Antibody swaps against a Mycobacteriaceae DUF222 domain-containing protein

Target, the DUF222 domain-containing protein (possibly one domain of it): MKSMSRLARHAHPASPTYLLTDRLHRERTVRVTADEITATVSTWLAPLEVQTPLVDELCRSIQDGAWSQAHAIADMLSLDVTVAA

Starting heavy chain (HC) and light chain (LC), each numbered sequentially: VH: EVQLLESGGGLVQPGGSLRLSCAASGFTFSSYAMSWVRQAPGKGLEWVSSINYSGTPTYYADSVKGRFTISRDNSKNTLYLQMNSLRAEDTAVYYCARGPRSTPTDYKKDPVWGQGTTVTVSS VL: QAVLTQPASLSASPGASASLTCTLRSGISVGGKNIYWYQQKPGSPPQYLLRYYSDEYKQQGSGVPSRFSGSKDASANAGILLISGLQSEDEADYYCMISQSYVLVFGGGTKLTVL

Structure prediction before any mutation:
Amino acid sequence: MKSMSRLARHAHPASPTYLLTDRLHRERTVRVTADEITATVSTWLAPLEVQTPLVDELCRSIQDGAWSQAHAIADMLSLDVTVAA
Amino acid sequence: EVQLLESGGGLVQPGGSLRLSCAASGFTFSSYAMSWVRQAPGKGLEWVSSINYSGTPTYYADSVKGRFTISRDNSKNTLYLQMNSLRAEDTAVYYCARGPRSTPTDYKKDPVWGQGTTVTVSS
Amino acid sequence: QAVLTQPASLSASPGASASLTCTLRSGISVGGKNIYWYQQKPGSPPQYLLRYYSDEYKQQGSGVPSRFSGSKDASANAGILLISGLQSEDEADYYCMISQSYVLVFGGGTKLTVL
């Protein structure tokens, strides 16, 4: 696990944000920081009876900038994720 | 149609062994965790063991640890429970139950249980 | 301490309503769980009735009458099975269940008597 201060990608004080969309509830899009991804996705998956390490792997892929892997994992979880402005 | 069919129950003496099987059909067996649940005569429902979709990890109730082994053969769509060192208190109907899926696809589906197979441990 | 607590018995009159509770122990929030309900009559396997997570995430079992419904009482940390318009055939044992990291956890069951 890496901290934002150790792996900072910007000199800017604000953390990057992302748009997460729940495809199963298509109107549900939220803006999150990287630290909020695991909790947000876990909350969405809880009613669906899904148990998977993919949520943590999604978060790691985004933090590491491995976007090809992040999009593949998001697709398996029925999510869309993009970088927000 | 989604089905789970248990077999292998019977009468056995204390200290004996039995192997239960659960044949699955109508769904992608390898995408689901699976469980065994039992009910002793006149008693409530008791979880026994679970196994993840790939075959590991496995989980056991304290009452059966070290005596029972859950396994699966995804190529045969079959779940197993090897029961050793059987005791009178293991007497129950044993049910196979489909557990969580590895990815979100089918929220609206009913939970799936088998009809049960009876194990009687008696002298 | 039991993970799920159900009263051992409950009586109600035909045509009335019964409210069956399933209380989760401290440390496990009802708000984060699907609460499953099963009916069992003597000599028969348990029959799935319904599950309730929220009004957005609930599911009635196939063939289960609409007079059976689920809800939650957040202040009591409990799942609720409501049976309205009680009929004599509703006399049965009722179990609640949650799934917790591949472990199925059952309540002790409530025997409902319809008098």

All structures and binding outcomes here were predicted by computation, and none was measured.

1. The first step swapped HC tyrosine 53 to tryptophan and HC arginine 101 to lysine. The tyrosine had only grazed target Gln51 and Pro53, and the arginine target Glu49, Val50 and Gln51. Predicted binding was about unchanged, so the starting antibody remained the working design. HC Trp53 brushed target Gln51, HC Lys101 found no steady partner, and LC Tyr57 slipped off target Leu48. Both side chains probably contributed too little here to matter.

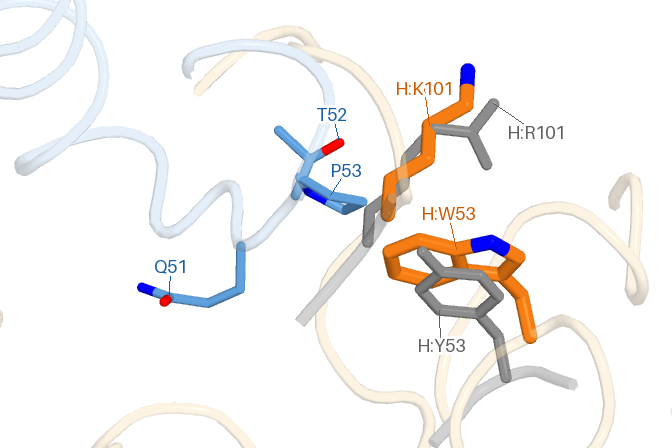
HC tyrosine 53 to tryptophan and arginine 101 to lysine, with old side chains gray, new ones orange, and target Gln51, Thr52 and Pro53 blue. Dashes in these pictures mark polar contacts in a single prediction; a bond that most other predictions lack is treated as absent in the text.

2. LC tyrosine 57, which hydrogen-bonded to target His25 and lay against His25, Pro47 and Leu48, was changed to arginine. The swap was predicted to impair binding and was dropped. No reliable bound arrangement emerged, but an aromatic ring plausibly suited this largely nonpolar patch better than a flexible, charged chain.

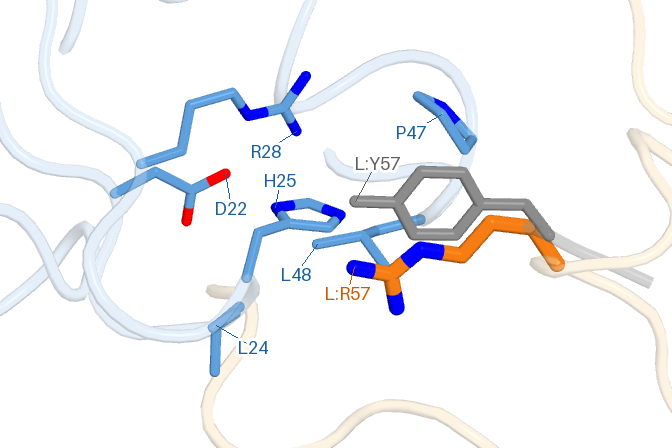
LC tyrosine 57 to arginine, near target His25, Arg28, Pro47 and Leu48.

3. Swapping HC proline 104 to glycine removed a ring that had nestled against target Leu45, Val50 and Leu77. This was predicted to impair binding, and proline stayed. The variant could not be placed on the target with confidence. Glycine probably left those hydrophobic residues uncovered and may also have loosened the CDR-H3 loop.

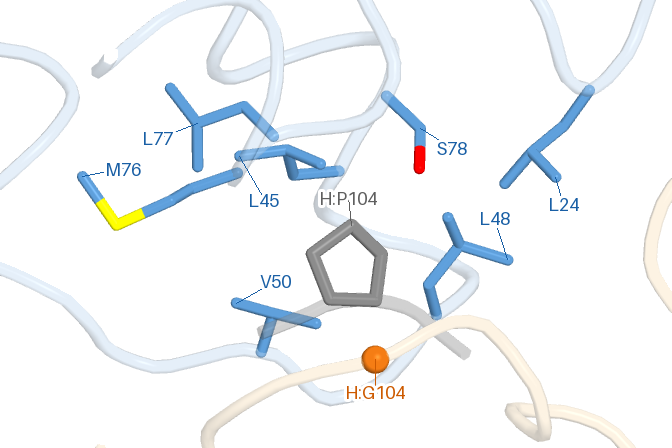
HC proline 104 to glycine, laid onto the earlier design's pose beside target Leu45, Val50 and Leu77.

4. LC asparagine 34 went to aspartate. The amide had hydrogen-bonded to the backbone of target Pro47 and to target Glu49, against which it also rested. The change was predicted to impair binding severely and was rejected. The modelled complex was too uncertain to show new contacts. A likely cause was that aspartate could not donate those hydrogen bonds and set a negative charge beside the target's glutamate.

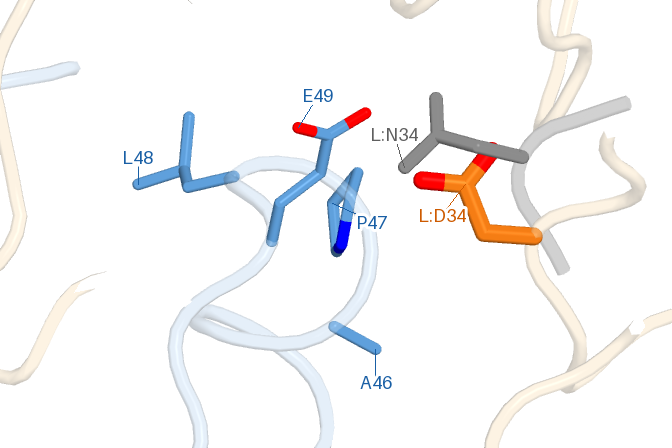
LC asparagine 34 to aspartate, with target Ala46, Pro47, Leu48 and Glu49.

5. HC proline 100, resting on target Gln51, was swapped to tryptophan. Predicted binding hardly moved, and the working design kept proline. The indole reached both Glu49 and Gln51 of the target, while LC Tyr102 lost its hydrogen bond to the target's Gln51 backbone. Gain and loss may have cancelled.

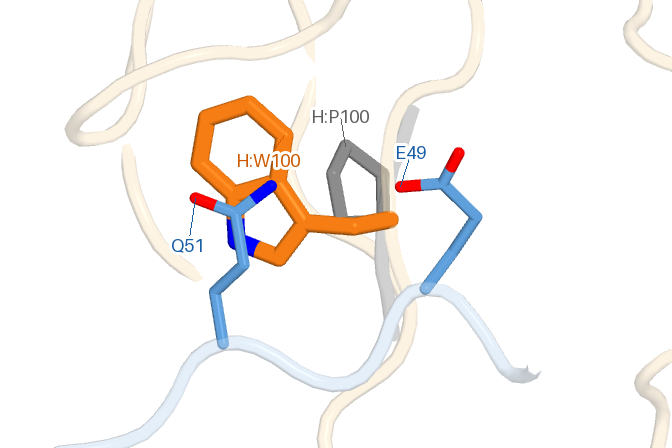
HC proline 100 to tryptophan, beside target Glu49 and Gln51.

6. This step combined HC proline 100 to serine with HC serine 102 to isoleucine. The proline had leaned on target Gln51, while the serine had only skimmed target Val50, Gln51 and Thr52. The pair was predicted to improve binding and entered the working design. HC Ser100 still met target Gln51, and the backbone of HC Ile102 hydrogen-bonded to target Thr52. Isoleucine may have settled the loop into a shape allowing that bond, though this step alone could not separate the swaps.

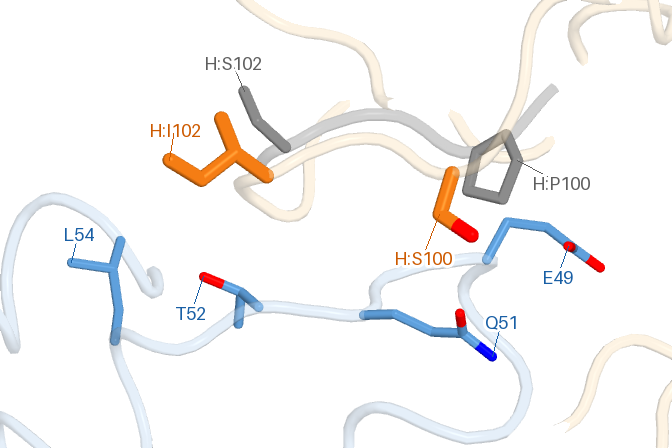
HC proline 100 to serine and serine 102 to isoleucine, with target Glu49, Gln51, Thr52 and Leu54.

7. HC serine 100 went to valine, and LC tyrosine 57 to isoleucine. The serine had touched target Gln51; the tyrosine had hydrogen-bonded to target His25 and Arg28 and covered His25, Pro47 and Leu48. Together they were predicted to impair binding, so neither was kept. HC Val100 shifted to target Glu49, and LC Ile57 retained only packing with target His25 and Pro47. LC Tyr53 also left target Ala46, and LC Tyr102 lost its hydrogen bonding with target Gln51. Removing the tyrosine's ring and hydroxyl was a plausible cause, but valine may have contributed.

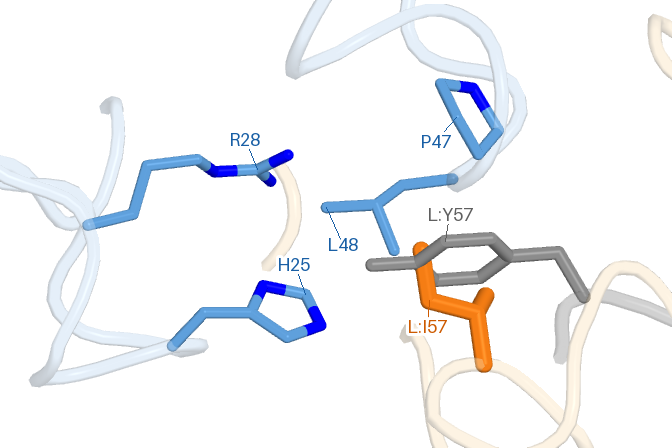
LC tyrosine 57 to isoleucine, near target His25, Arg28, Pro47 and Leu48.

8. LC asparagine 34, by now hydrogen-bonded to the target's Ala46 backbone while bonding and packing with target Glu49, was swapped to serine. Binding was predicted to be impaired, and asparagine stayed. Serine kept only the hydrogen bond to target Glu49, probably being too short to reach the neighboring backbone as well.

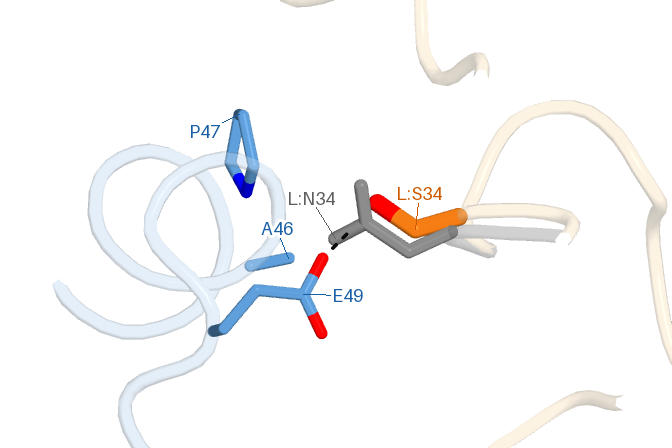
LC asparagine 34 to serine, with target Ala46, Pro47 and Glu49.

9. HC isoleucine 102, whose backbone bonded to target Thr52, was changed to threonine. Predicted to impair binding, the swap was set aside. Threonine lost that bond and made only glancing contact with target Val50, Thr52 and Leu77. Since the bond came from the main chain, the side chain presumably acted by influencing how the loop sat.

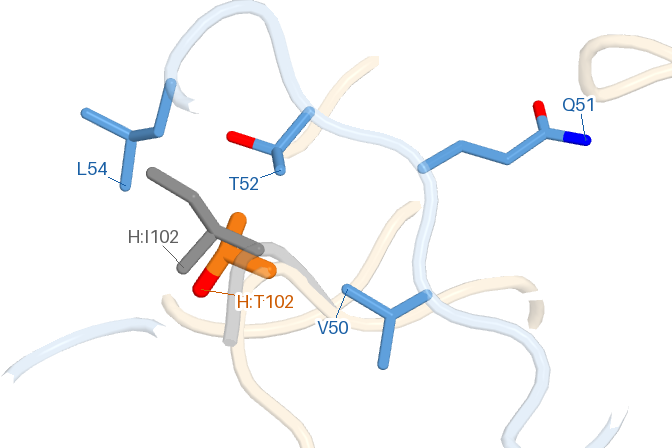
HC isoleucine 102 to threonine, beside target Val50, Gln51, Thr52 and Leu54.

10. LC tyrosine 53, lying across target Ala46 and Pro47, went to valine. This was predicted to impair binding greatly, and tyrosine was retained. Valine reached only target Pro47, and LC Asn34 stopped packing against target Glu49. The broad ring seemed to cover this helical stretch in a way that a small, branched side chain could not.

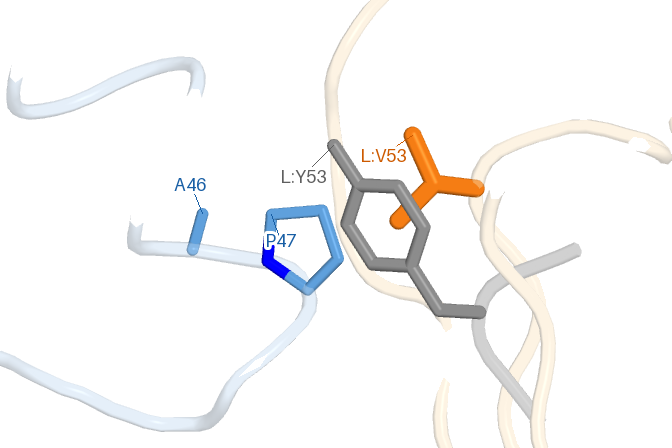
LC tyrosine 53 to valine, with target Ala46 and Pro47.

11. LC serine 99, in faint contact with target Gln51, was swapped to phenylalanine. The swap was predicted to improve binding and was carried forward. LC Phe99 and HC Ser100 both now pressed against target Glu49, although LC Asn34 gave up its packing there and the LC Tyr102 backbone lost a hydrogen bond to target Gln51. The ring probably filled spare room along the glutamate's nonpolar stem.

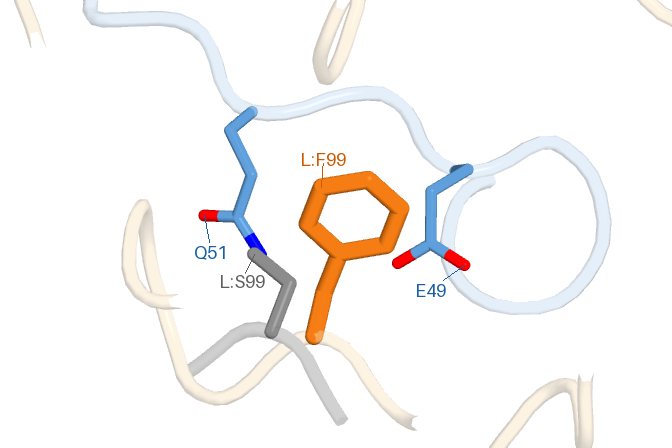
LC serine 99 to phenylalanine, near target Glu49 and Gln51.

12. HC arginine 101 went to proline, and HC isoleucine 102 to glutamate. The arginine had hydrogen-bonded to the target's Leu48 backbone, touched its Val50, and paired backbone to backbone with its Glu49 and Gln51; the isoleucine's backbone had bonded to target Thr52. Predicted binding stayed level, and neither swap was adopted. HC Pro101, lacking an amide hydrogen, kept only the Gln51 pairing but packed against target Glu49 and Val50, while HC Glu102 preserved the bond to target Thr52. Among other shifts, HC Ser100 gained a bond to the target's Glu49 backbone and LC Asn34 lost its bond to target Ala46. These exchanges apparently balanced.

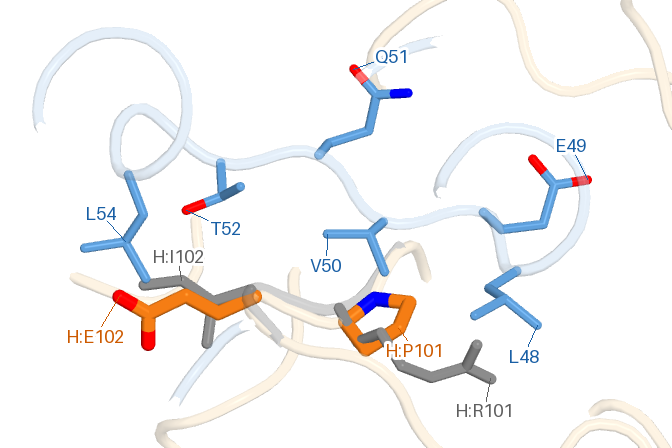
HC arginine 101 to proline and isoleucine 102 to glutamate, along target Leu48 through Thr52.

13. HC serine 100, in contact with target Glu49 and Gln51, was changed back to proline. Restoring it was predicted to improve binding, and the working design took it up. Proline touched the same residues, while LC Asn34 gained contact with target Pro47. A stiffer loop was one possible explanation. The result also suggested that isoleucine had supplied the benefit in step 6.

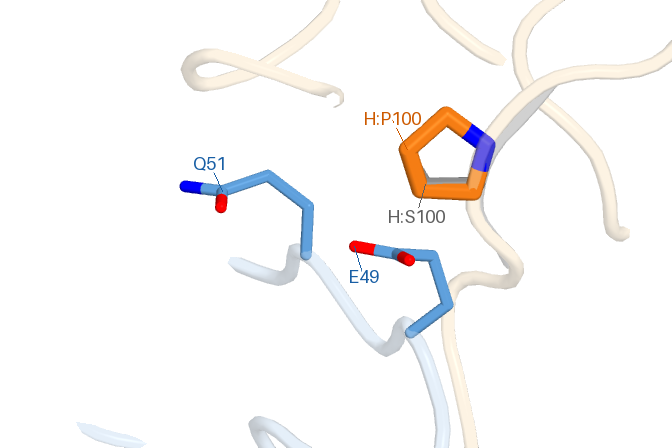
HC serine 100 to proline, beside target Glu49 and Gln51.

14. This step paired HC isoleucine 102 to serine with HC threonine 103 to aspartate. The isoleucine had bonded through its backbone to target Thr52, and the threonine had rested on target Met76. The combination was predicted to impair binding and was discarded. Both new residues merely grazed the target. HC Pro104 left target Val50 and LC Asn34 stopped packing against target Pro47, though LC Tyr102 gained a bond to the target's Gln51 backbone. Losing the Thr52 bond, placing a charge beside methionine, or both could have been responsible.

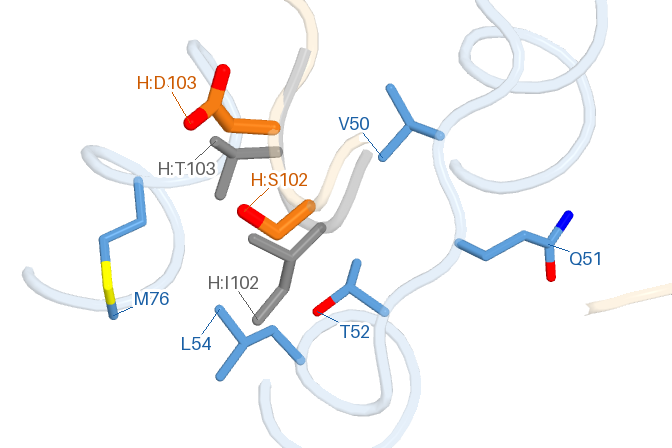
HC isoleucine 102 to serine and threonine 103 to aspartate, with target Val50, Gln51, Thr52 and Met76.

15. LC tyrosine 36, which both hydrogen-bonded to and lay against target Glu49, was swapped to glutamine. The prediction was impaired binding, so tyrosine remained. Glutamine kept a hydrogen bond, and LC Arg51 formed a salt bridge with target Glu49. However, HC Pro100 lost contact with that glutamate, and LC Asn34 traded its hydrogen bond to it for packing. The rigid ring may have held the glutamate where its other partners could reach it.

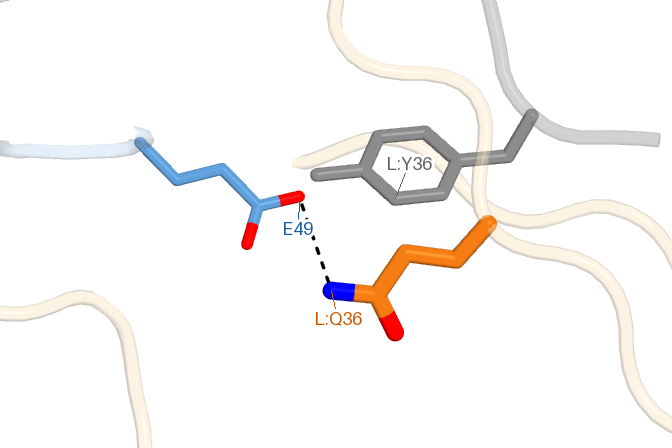
LC tyrosine 36 to glutamine, beside target Glu49.

16. HC proline 57, a CDR-H2 residue with no lasting target contact, went to leucine. This was predicted to improve binding and joined the working design. Leucine had no steady contact either. Elsewhere, HC Ile102 gained packing against target Thr52 and LC Asn34 lost its bond to the target's Ala46 backbone. The contacts did not clearly explain the gain, which may have been indirect.

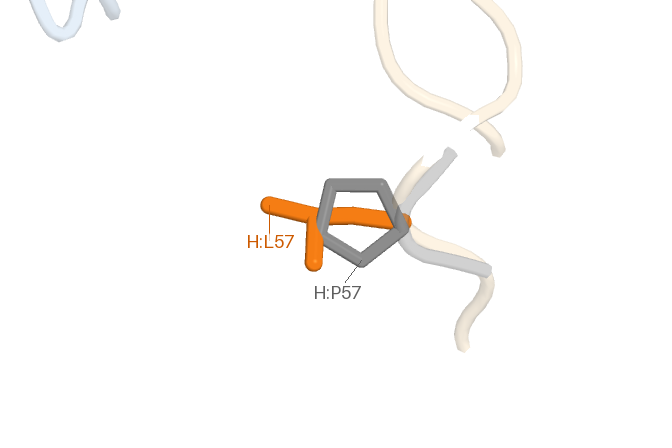
HC proline 57 to leucine, with no target residue near enough to be drawn.

17. LC asparagine 34 went to serine, and LC tyrosine 57 to isoleucine. The asparagine had touched target Pro47 and hydrogen-bonded to its backbone and to target Glu49; the tyrosine had bonded to target His25 and covered His25, Pro47 and Leu48. The two swaps were predicted to impair binding and were left out. LC Ser34 only brushed target Pro47, while LC Ile57 lost the hydrogen bond and the reach to target Leu48. LC Glu56 also lost its bond to target His25, LC Tyr53 left target Ala46, and HC Pro100 moved from target Glu49 to Val50. Both shorter side chains probably contributed, in unknown shares.

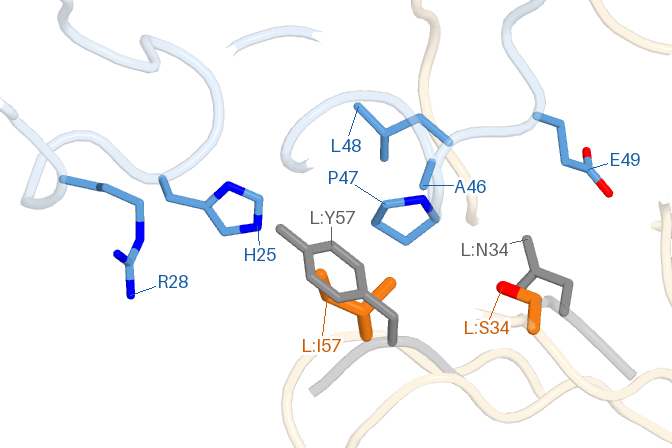
LC asparagine 34 to serine and tyrosine 57 to isoleucine, with target His25, Arg28 and Ala46 through Glu49.

The best design overall came from step 16. It carried HC proline 57 to leucine, HC serine 102 to isoleucine and LC serine 99 to phenylalanine. Together these were predicted to improve binding greatly over the start, and the interface was modelled with confidence.

Final sequence: VH: EVQLLESGGGLVQPGGSLRLSCAASGFTFSSYAMSWVRQAPGKGLEWVSSINYSGTLTYYADSVKGRFTISRDNSKNTLYLQMNSLRAEDTAVYYCARGPRITPTDYKKDPVWGQGTTVTVSS VL: QAVLTQPASLSASPGASASLTCTLRSGISVGGKNIYWYQQKPGSPPQYLLRYYSDEYKQQGSGVPSRFSGSKDASANAGILLISGLQSEDEADYYCMIFQSYVLVFGGGTKLTVL

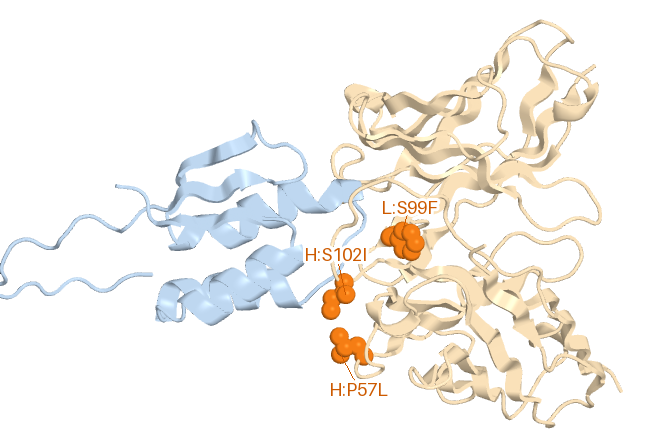
The whole final complex, with the target pale blue, the antibody pale orange and the side chains that differ from the start as orange spheres.

The predictions favored a binder that gripped the target from Leu45 to Thr52, centered on Glu49. That glutamate was best surrounded by neutral hydrogen-bond donors and aromatic rings: LC Asn34, LC Tyr36 and LC Phe99. The adjoining helical stretch favored broad rings, with LC Tyr53 over target Ala46 and Pro47, and LC Tyr57 over target Pro47 and Leu48 while bonding to His25.

On the heavy chain, the models favored proline over serine at position 100, and Pro104 against target Leu24, Leu45, Val50 and Leu77. Between them, the backbone of HC Arg101 paired with target Glu49 and Gln51, that of HC Ile102 bonded to target Thr52, and HC Thr103 rested on target Met76. Isoleucine outdid threonine at HC 102, but glutamate was tolerated alongside HC Pro101, so keeping the backbone bond may have mattered more than hydrophobicity. HC Leu57 was favored without steadily touching the target.

The predictions argued most strongly against aspartate at LC 34 and valine at LC 53. They also disfavored shortening LC Asn34, giving up the tyrosines at LC 36 and LC 57, and putting glycine at HC 104.